# Side-chain substitutions in a minibinder against a bacterial dinitrogenase iron-molybdenum cofactor biosynthesis domain-containing protein

Target sequence: MQIEHTKRPNVAVASFSGIEVDLHIGHARQLLIYGPGENGVVSMLGARSTPEPGGGEARWKALAEVLTDCFALLTSGAGPKPIKVLEDQDIDVFITEGNIKGAVDIVFGGGK

Starting binder sequence: SLEEEVKQILEVARITFGEAIKEAKSEEEREELKRALDKWAKFFKENVKDDEDAWNQLYEIVKGNDYFREPFEEFMKEYGIKIPSQ

Modelled complex:
């Protein structure tokens, strides 16, 4: 069903550099959160810790619970298990490498 | 805007780099920090250039670890950015 953006207005990004999407989700200790903020302009809102390694599917379910406000995850890599768990929770996983600003703009539909 | 992009990168650096510095024990972890610092230096060289306040804010983040502080000071000197008084 169509879900309003106000329920999941944000995007999580696996990045160590803060410039490029450059982390595999299995290696990301934090995720950067992008969203419209107070002024409606998409910007970096903060970071969130990811669940500790191990635990298999439980780790990925815990990650989905950390990202309840996100409609997407941008990462340089992810296995099929985290992808399935996240997508089951309405978090689309995009595998990409490159500039965060461009990738986020595309995902929010503003990438001219 | 460029100002907003610089603020975002500095915020990311505070969150991720500060924690990584405290926890970096292996050569692999230190190599990751070097790669991030190189990306930041390249971004600043190409886009920020002479914004002294932006360079100084990044310097404050890296100056707590001599392994990264010394190479970053060389970048600042190369671009004519005055290193803050200690």

All structures and binding effects described here are computed, and none has been measured.

## 1. Binder positions 5, 33 and 36

With aspartate in place of Glu5, glutamine in place of Leu33 and lysine in place of Ala36, predicted binding is reduced. Neither this variant nor the starting design has a reliable placement on the target, so contacts cannot explain the difference.

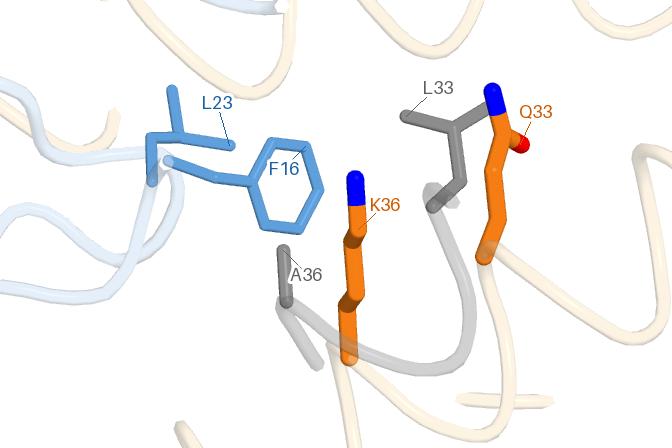
Lys36 and Gln33 near target Phe16 and Leu23, with the old binder overlaid on the new pose; old side chains are gray, new ones orange and target residues blue. In every panel, a dashed line is a polar contact in that particular model; some don't hold up in repeat predictions, and the text doesn't count them.

## 2. Binder positions 8 and 15

Threonine in place of Gln8 and alanine in place of Ile15 weaken the modelled interaction. Both shorten side chains on the first helix, and the binding mode remains uncertain.

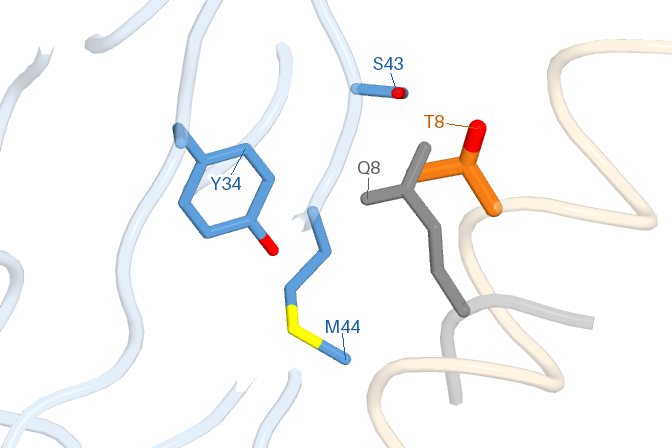
Threonine in place of Gln8, with target Tyr34, Ser43 and Met44.

## 3. Binder positions 5, 12 and 43

This variant carries aspartate in place of Glu5 and methionine in place of both Val12 and Phe43, and is predicted to destabilize the complex. The flexible methionines bring no dependable pose to interpret.

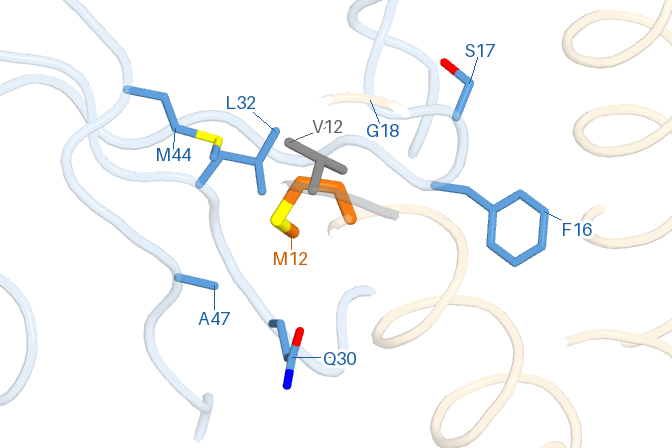
Methionine in place of Val12, with target Gln30, Leu32 and Met44.

## 4. Binder positions 11 and 19

Given isoleucine in place of Glu11 and tyrosine in place of Glu19, the modelled interaction gets weaker. Trading two negative charges for more hydrophobic surface leaves the placement unresolved.

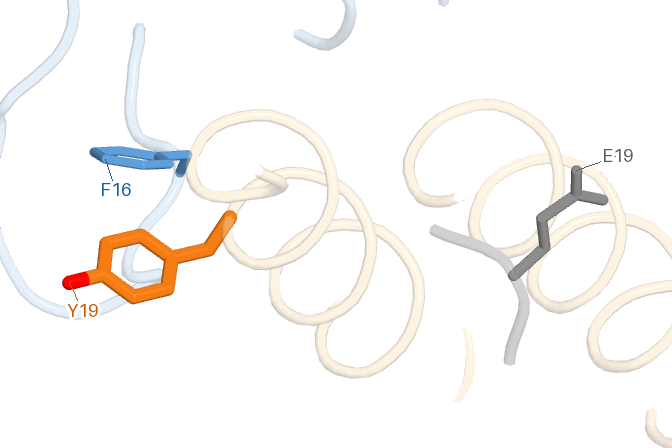
Tyrosine in place of Glu19 near target Phe16, with the old binder overlaid.

## 5. Binder positions 23 and 43

Lysine in place of Glu23 and methionine in place of Phe43 reduce predicted binding. One reverses a charge and the other removes an aromatic ring, but no trustworthy contacts emerge. The starting design remains the best design so far.

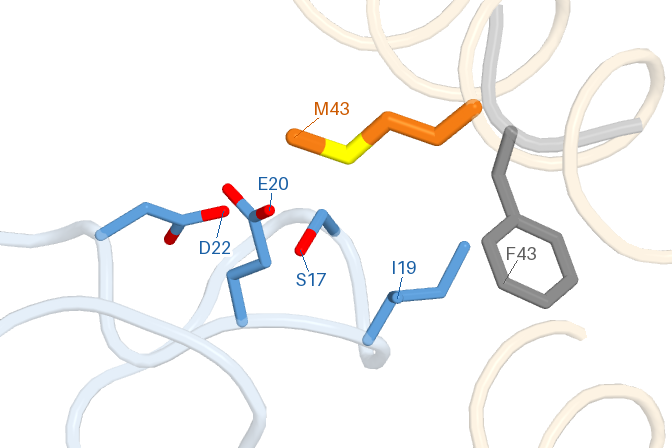
Methionine in place of Phe43 near target Ser17, Ile19, Glu20 and Asp22, with the old binder overlaid.

## 6. Binder positions 17 and 40

With leucine in place of Phe17 and methionine in place of Trp40, predicted binding is greatly improved. A defined pose appears: Leu17, on the first helix, grazes target Phe16, while Met40, on the second, rests against target Ser17. Slimmer side chains may let both helices approach this target loop, although their contributions cannot be separated. Both substitutions are carried forward.

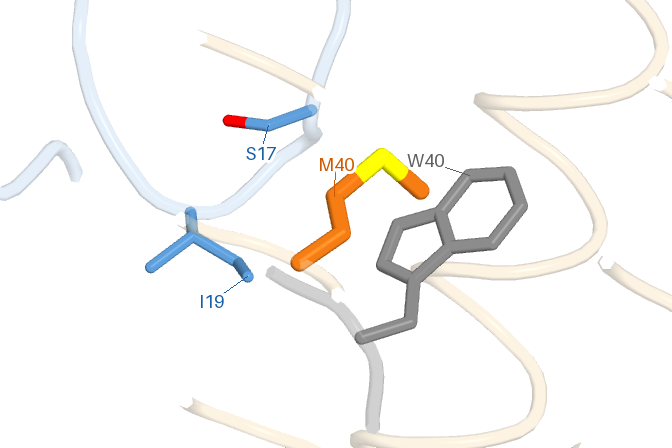
Methionine in place of Trp40, with target Ser17 and Ile19.

## 7. Binder positions 16 and 20

Asparagine in place of Thr16 and valine in place of Ala20 make the modelled interaction much stronger. Like the threonine, Asn16 lies against target Phe16 and hydrogen-bonds to its backbone. Val20 keeps alanine's contact with that residue and also reaches target Arg29.

Elsewhere, binder Glu11, Val12 and Glu29 gain contacts while Ile15, Glu23 and Glu28 lose some. Fuller packing by valine or a better-placed polar group on asparagine could underlie the gain. Both are kept.

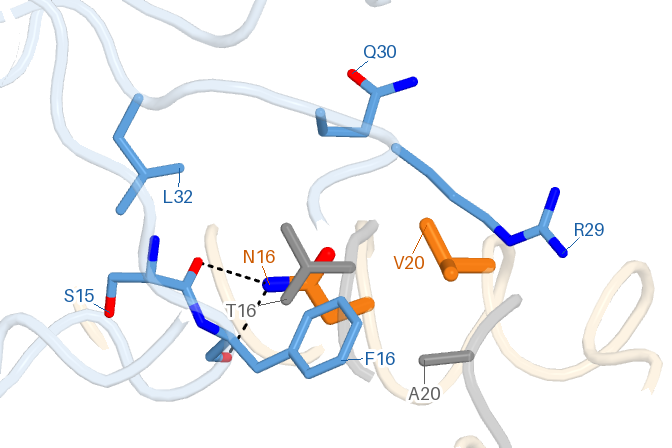
Asn16 and Val20 replacing threonine and alanine, with target Ser15, Phe16, Arg29 and Gln30.

## 8. Binder positions 12, 36 and 39

Threonine in place of Val12, arginine in place of Ala36 and phenylalanine in place of Lys39 are predicted to destabilize the complex severely. The pose shifts. Val12 lay against target Ser17, Gly18, Leu32 and Met44; threonine retains only Leu32 and adds a hydrogen bond to target Gln30.

Arg36 forms a salt bridge with target Glu20, but Phe39 gives up lysine's bridges to target Glu20 and Asp22 and only brushes target Ile19. Binder Asn16 also loses its bond to the Phe16 backbone. The new polar contacts apparently fail to repay these losses.

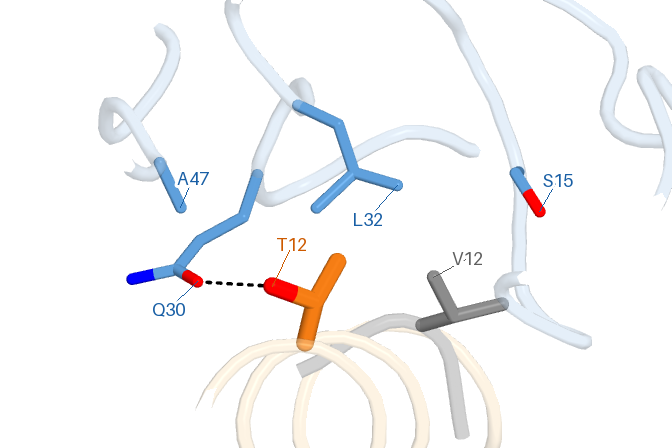
Threonine in place of Val12 near target Gln30 and Leu32, with the old binder overlaid.

## 9. Binder positions 8, 11 and 36

Predicted binding is improved by threonine in place of Gln8, lysine in place of Glu11 and glutamine in place of Ala36. Thr8 keeps the contact with target Met44 and adds Gly46, whereas Lys11 leaves Met44 and only skims target Ala47. Gln36 stays against target Phe16, drops Ser17 and hydrogen-bonds to Glu20 and Asp22, plausibly because its amide can donate to carboxylates that alanine cannot engage.

The pose shifts, bringing binder Glu5 and Ile9 onto target Met44 and taking Val12 off target Ser17 and Gly18. No substitution can be credited alone, and all three enter the best design so far.

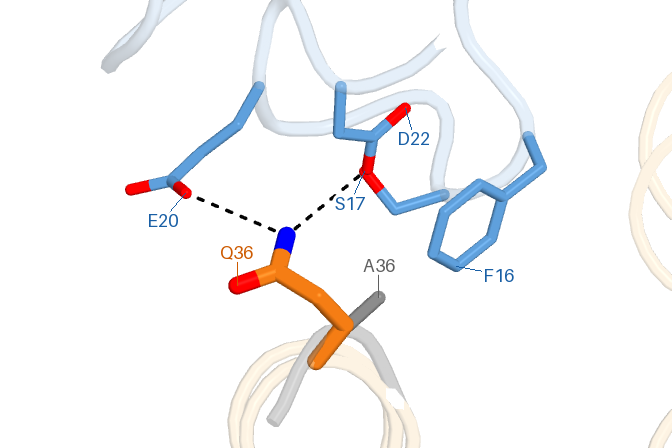
Glutamine in place of Ala36 near target Phe16, Glu20 and Asp22, with the old binder overlaid.

## 10. Binder positions 17 and 33

Proline in place of Leu17 and valine in place of Leu33 sharply reduce predicted binding. Both leucines met target Phe16, and the variant has no reliable pose. Proline lacks the amide hydrogen that sustains a helix and may distort the first one, while valine has less reach toward the ring.

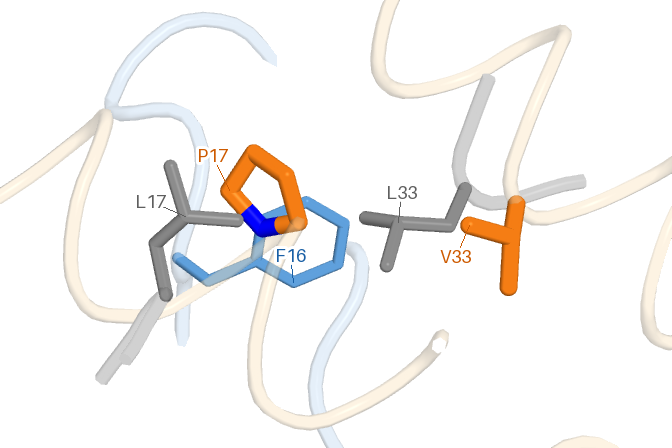
Pro17 and Val33 replacing leucines near target Phe16, with the variant overlaid on the earlier pose.

## 11. Binder positions 12 and 16

With isoleucine in place of Val12 and tyrosine in place of Asn16, the modelled interaction gets far weaker, and the placement becomes uncertain. Val12 sat against target Gln30 and Leu32. In the best design so far, Asn16 hydrogen-bonds to the backbone of target Ser15, Arg29 and Gln30 while nestling among Phe16, Leu23 and Gln30. A bulky phenol probably cannot reproduce this arrangement, and isoleucine may add crowding.

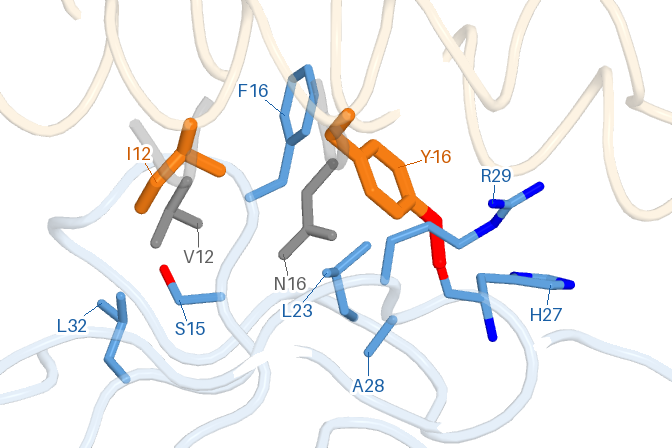
Tyr16 and Ile12 replacing asparagine and valine, with target Ser15, Phe16, Leu23, Arg29 and Leu32.

## 12. Binder positions 12, 54 and 75

A large fall in predicted binding follows alanine in place of Val12, isoleucine in place of Ala54 and tyrosine in place of Phe75. Ala12 still meets target Gln30 but no longer reaches Leu32, suggesting a hydrophobic gap. Positions 54 and 75, on the third and fourth helices, make no lasting target contact before or after, though they could affect the fold.

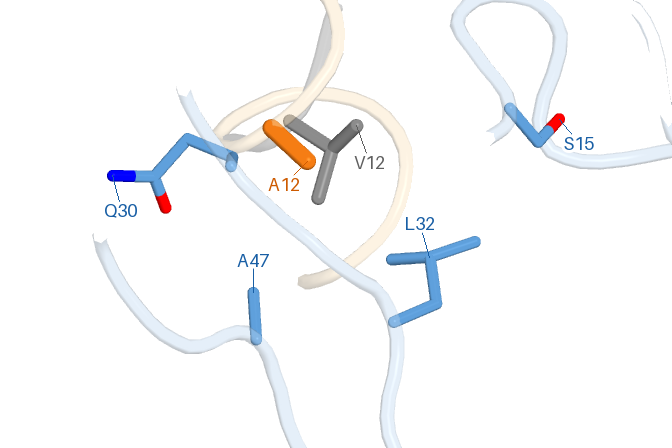
Alanine in place of Val12, with target Gln30 and Leu32.

## 13. Binder positions 15 and 33

Alanine in place of Ile15 and isoleucine in place of Leu33 leave predicted binding essentially unchanged. Ala15 retains target Gln30 but loses Arg29, and Ile33 touches target Phe16 more lightly than leucine did. Binder Lys11 and Gln36 gain packing, while Val12 and Asn16 lose theirs against target Gln30. These positions seem tolerant, but neither substitution is adopted.

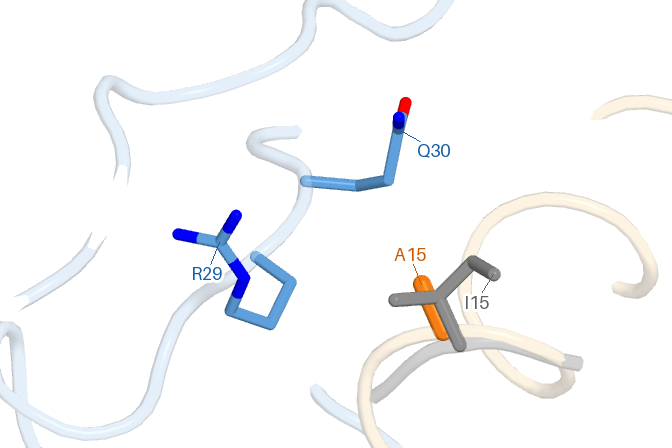
Alanine in place of Ile15, with target Arg29 and Gln30.

## 14. Binder positions 12, 13 and 62

The variant with alanine in place of Val12, valine in place of Ala13 and alanine in place of Val62 is predicted to destabilize the complex greatly. Position 12 again loses target Leu32. Ala13 just reached target Phe16, whereas valine also brushes Ser17 and Gly18, and binder Gln36 loses its hydrogen bonds to target Glu20 and Asp22. Position 62, on the third helix, stays off the interface. A gap at 12 and crowding at 13 could both contribute.

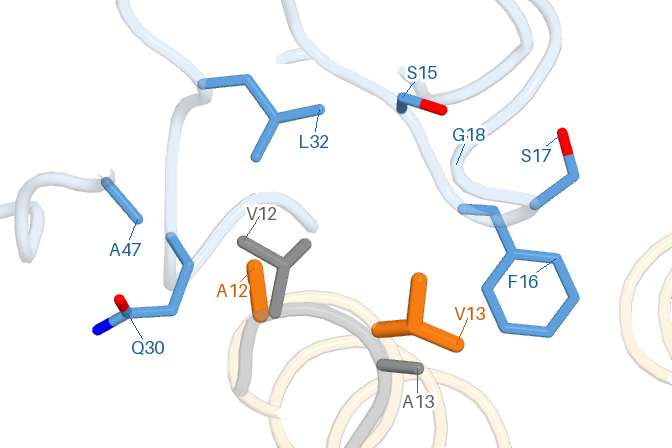
Ala12 and Val13 replacing valine and alanine, with target Phe16, Ser17, Gly18 and Leu32.

## 15. Binder positions 13, 16 and 40

With isoleucine in place of Ala13, aspartate in place of Asn16 and tyrosine in place of Met40, predicted binding is drastically reduced. No dependable pose survives. Aspartate resembles asparagine in shape, but its charged side chain cannot donate hydrogen bonds to backbone carbonyls. The other substitutions add bulk where smaller residues met target Phe16 and Ser17, so any of the three may be responsible.

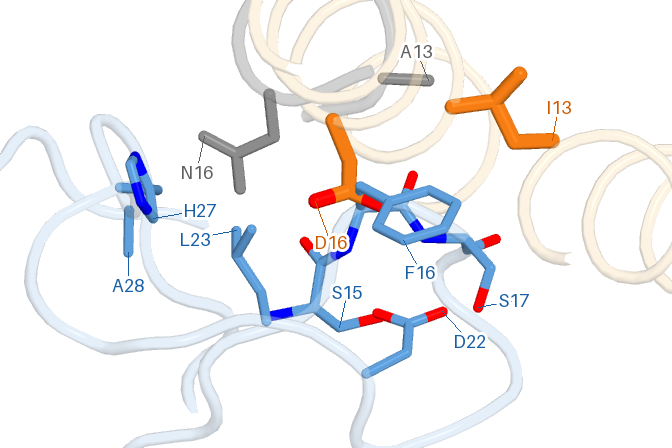
Asp16 and Ile13 replacing asparagine and alanine near target Ser15, Phe16 and Ser17, with the variant overlaid on the earlier pose.

## 16. Binder positions 16, 20 and 40

The modelled interaction gets much weaker with threonine in place of Asn16, alanine in place of Val20 and glutamine in place of Met40. The first two undo the substitutions of variant 7, and the third puts a polar group where methionine met target Ser17. The binding mode becomes uncertain, consistent with losing both the asparagine's hydrogen bonds and hydrophobic packing.

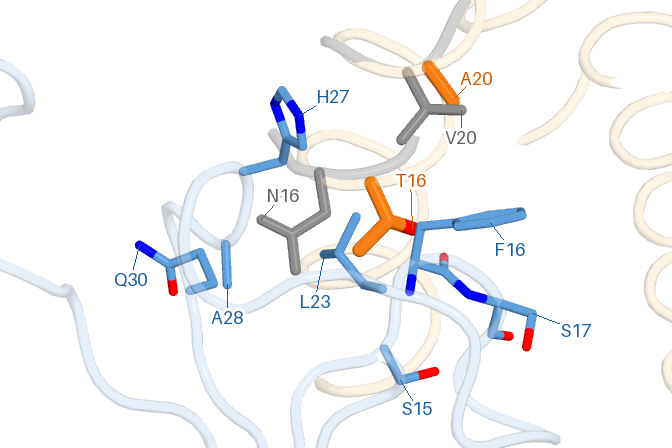
Thr16 and Ala20 replacing asparagine and valine near target Ser15, Phe16 and Gln30, with the variant overlaid on the earlier pose.

## 17. Binder positions 16, 19 and 20

Glutamine in place of Asn16, lysine in place of Glu19 and proline in place of Val20 cause a steep drop in predicted binding. The placement is again unreliable. Glutamine's extra methylene may misalign the amide, lysine brings like charge where glutamate grazed target Arg29, and proline may disrupt the helix beside target Phe16.

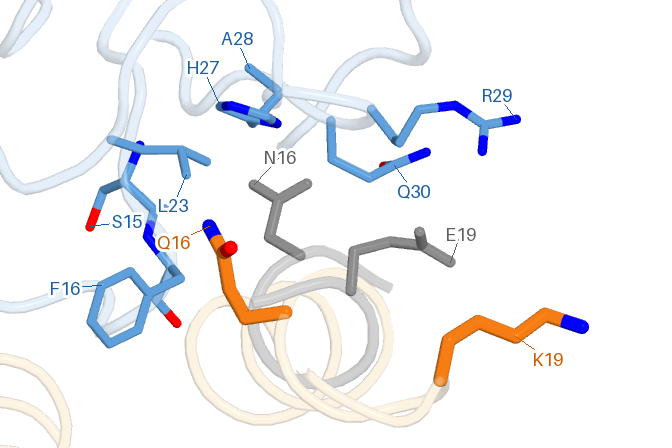
Gln16 and Lys19 replacing asparagine and glutamate near target Ser15, Arg29 and Gln30, with the variant overlaid on the earlier pose.

## 18. Binder positions 13 and 65

Valine in place of Ala13 and serine in place of Asn65 are predicted to destabilize the complex. Position 13 exchanges a faint contact with target Phe16 for packing against Ser17, while loop position 65 has no persistent target contact in either form. The added contact brings no net benefit, perhaps because a branched side chain fits poorly here.

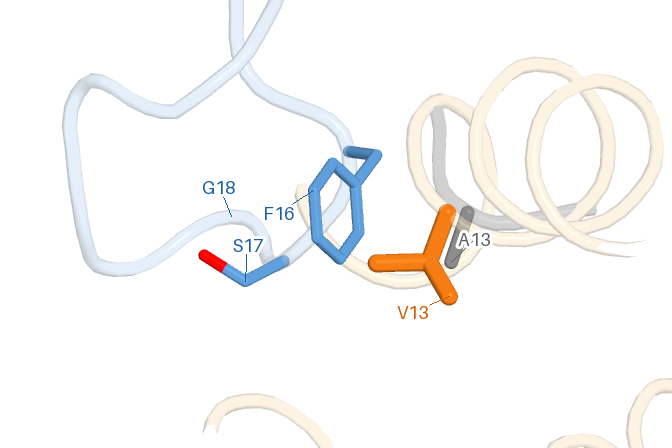
Valine in place of Ala13, with target Phe16, Ser17 and Gly18.

## 19. Binder positions 13 and 15

With valine in place of Ala13 and alanine in place of Ile15, predicted binding is reduced. Val13 again presses on target Ser17, and Ala15 loses target Arg29, with binder Val12 and Asn16 losing their packing against target Gln30. Since Ala15 was tolerated in variant 13 and every variant containing Val13 fares worse, valine is the likelier cause, although it is never tested alone.

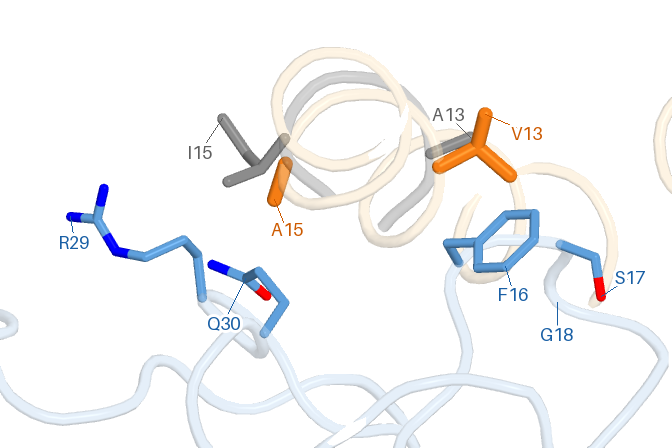
Ala15 and Val13 replacing isoleucine and alanine, with target Phe16, Ser17, Arg29 and Gln30.

## The final design and what the target favors

The best design overall is variant 9, which combines the substitutions of variants 6, 7 and 9. Its modelled interface is well defined, and its predicted binding far exceeds that of the starting design.

Final binder sequence: SLEEEVKTILKVARINLGEVIKEAKSEEEREELKRQLDKMAKFFKENVKDDEDAWNQLYEIVKGNDYFREPFEEFMKEYGIKIPSQ

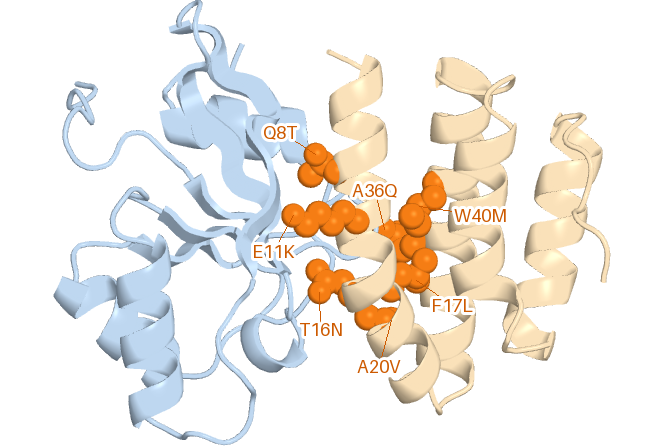
The final complex, with the target pale blue, the binder pale orange and side chains that differ from the start as orange spheres.

The predictions favor two helices enclosing the target loop around Phe16. At the centre, binder position 16 is best served by asparagine, a compact, neutral amide that bonds to the backbone of target Ser15, Arg29 and Gln30. Medium-sized hydrophobic residues surround it: binder Leu17, Val20 and Leu33 against target Phe16, Met40 against Ser17, and Val12 against Gln30 and Leu32. Binder Glu5, Thr8 and Ile9 cover target Met44, and Phe43 meets target Ile19. The acidic target residues Glu20 and Asp22 suit a hydrogen-bond donor at binder position 36, with a lysine at 39 pairing with Glu20.

The predictions disfavor replacing binder Asn16 or Val12, enlarging Ala13, placing aromatic bulk at 17 and 40, and introducing proline into the first helix, whereas position 15 appears more forgiving. Because substitutions were always made in groups, these preferences remain inferences, best supported where they recur across variants.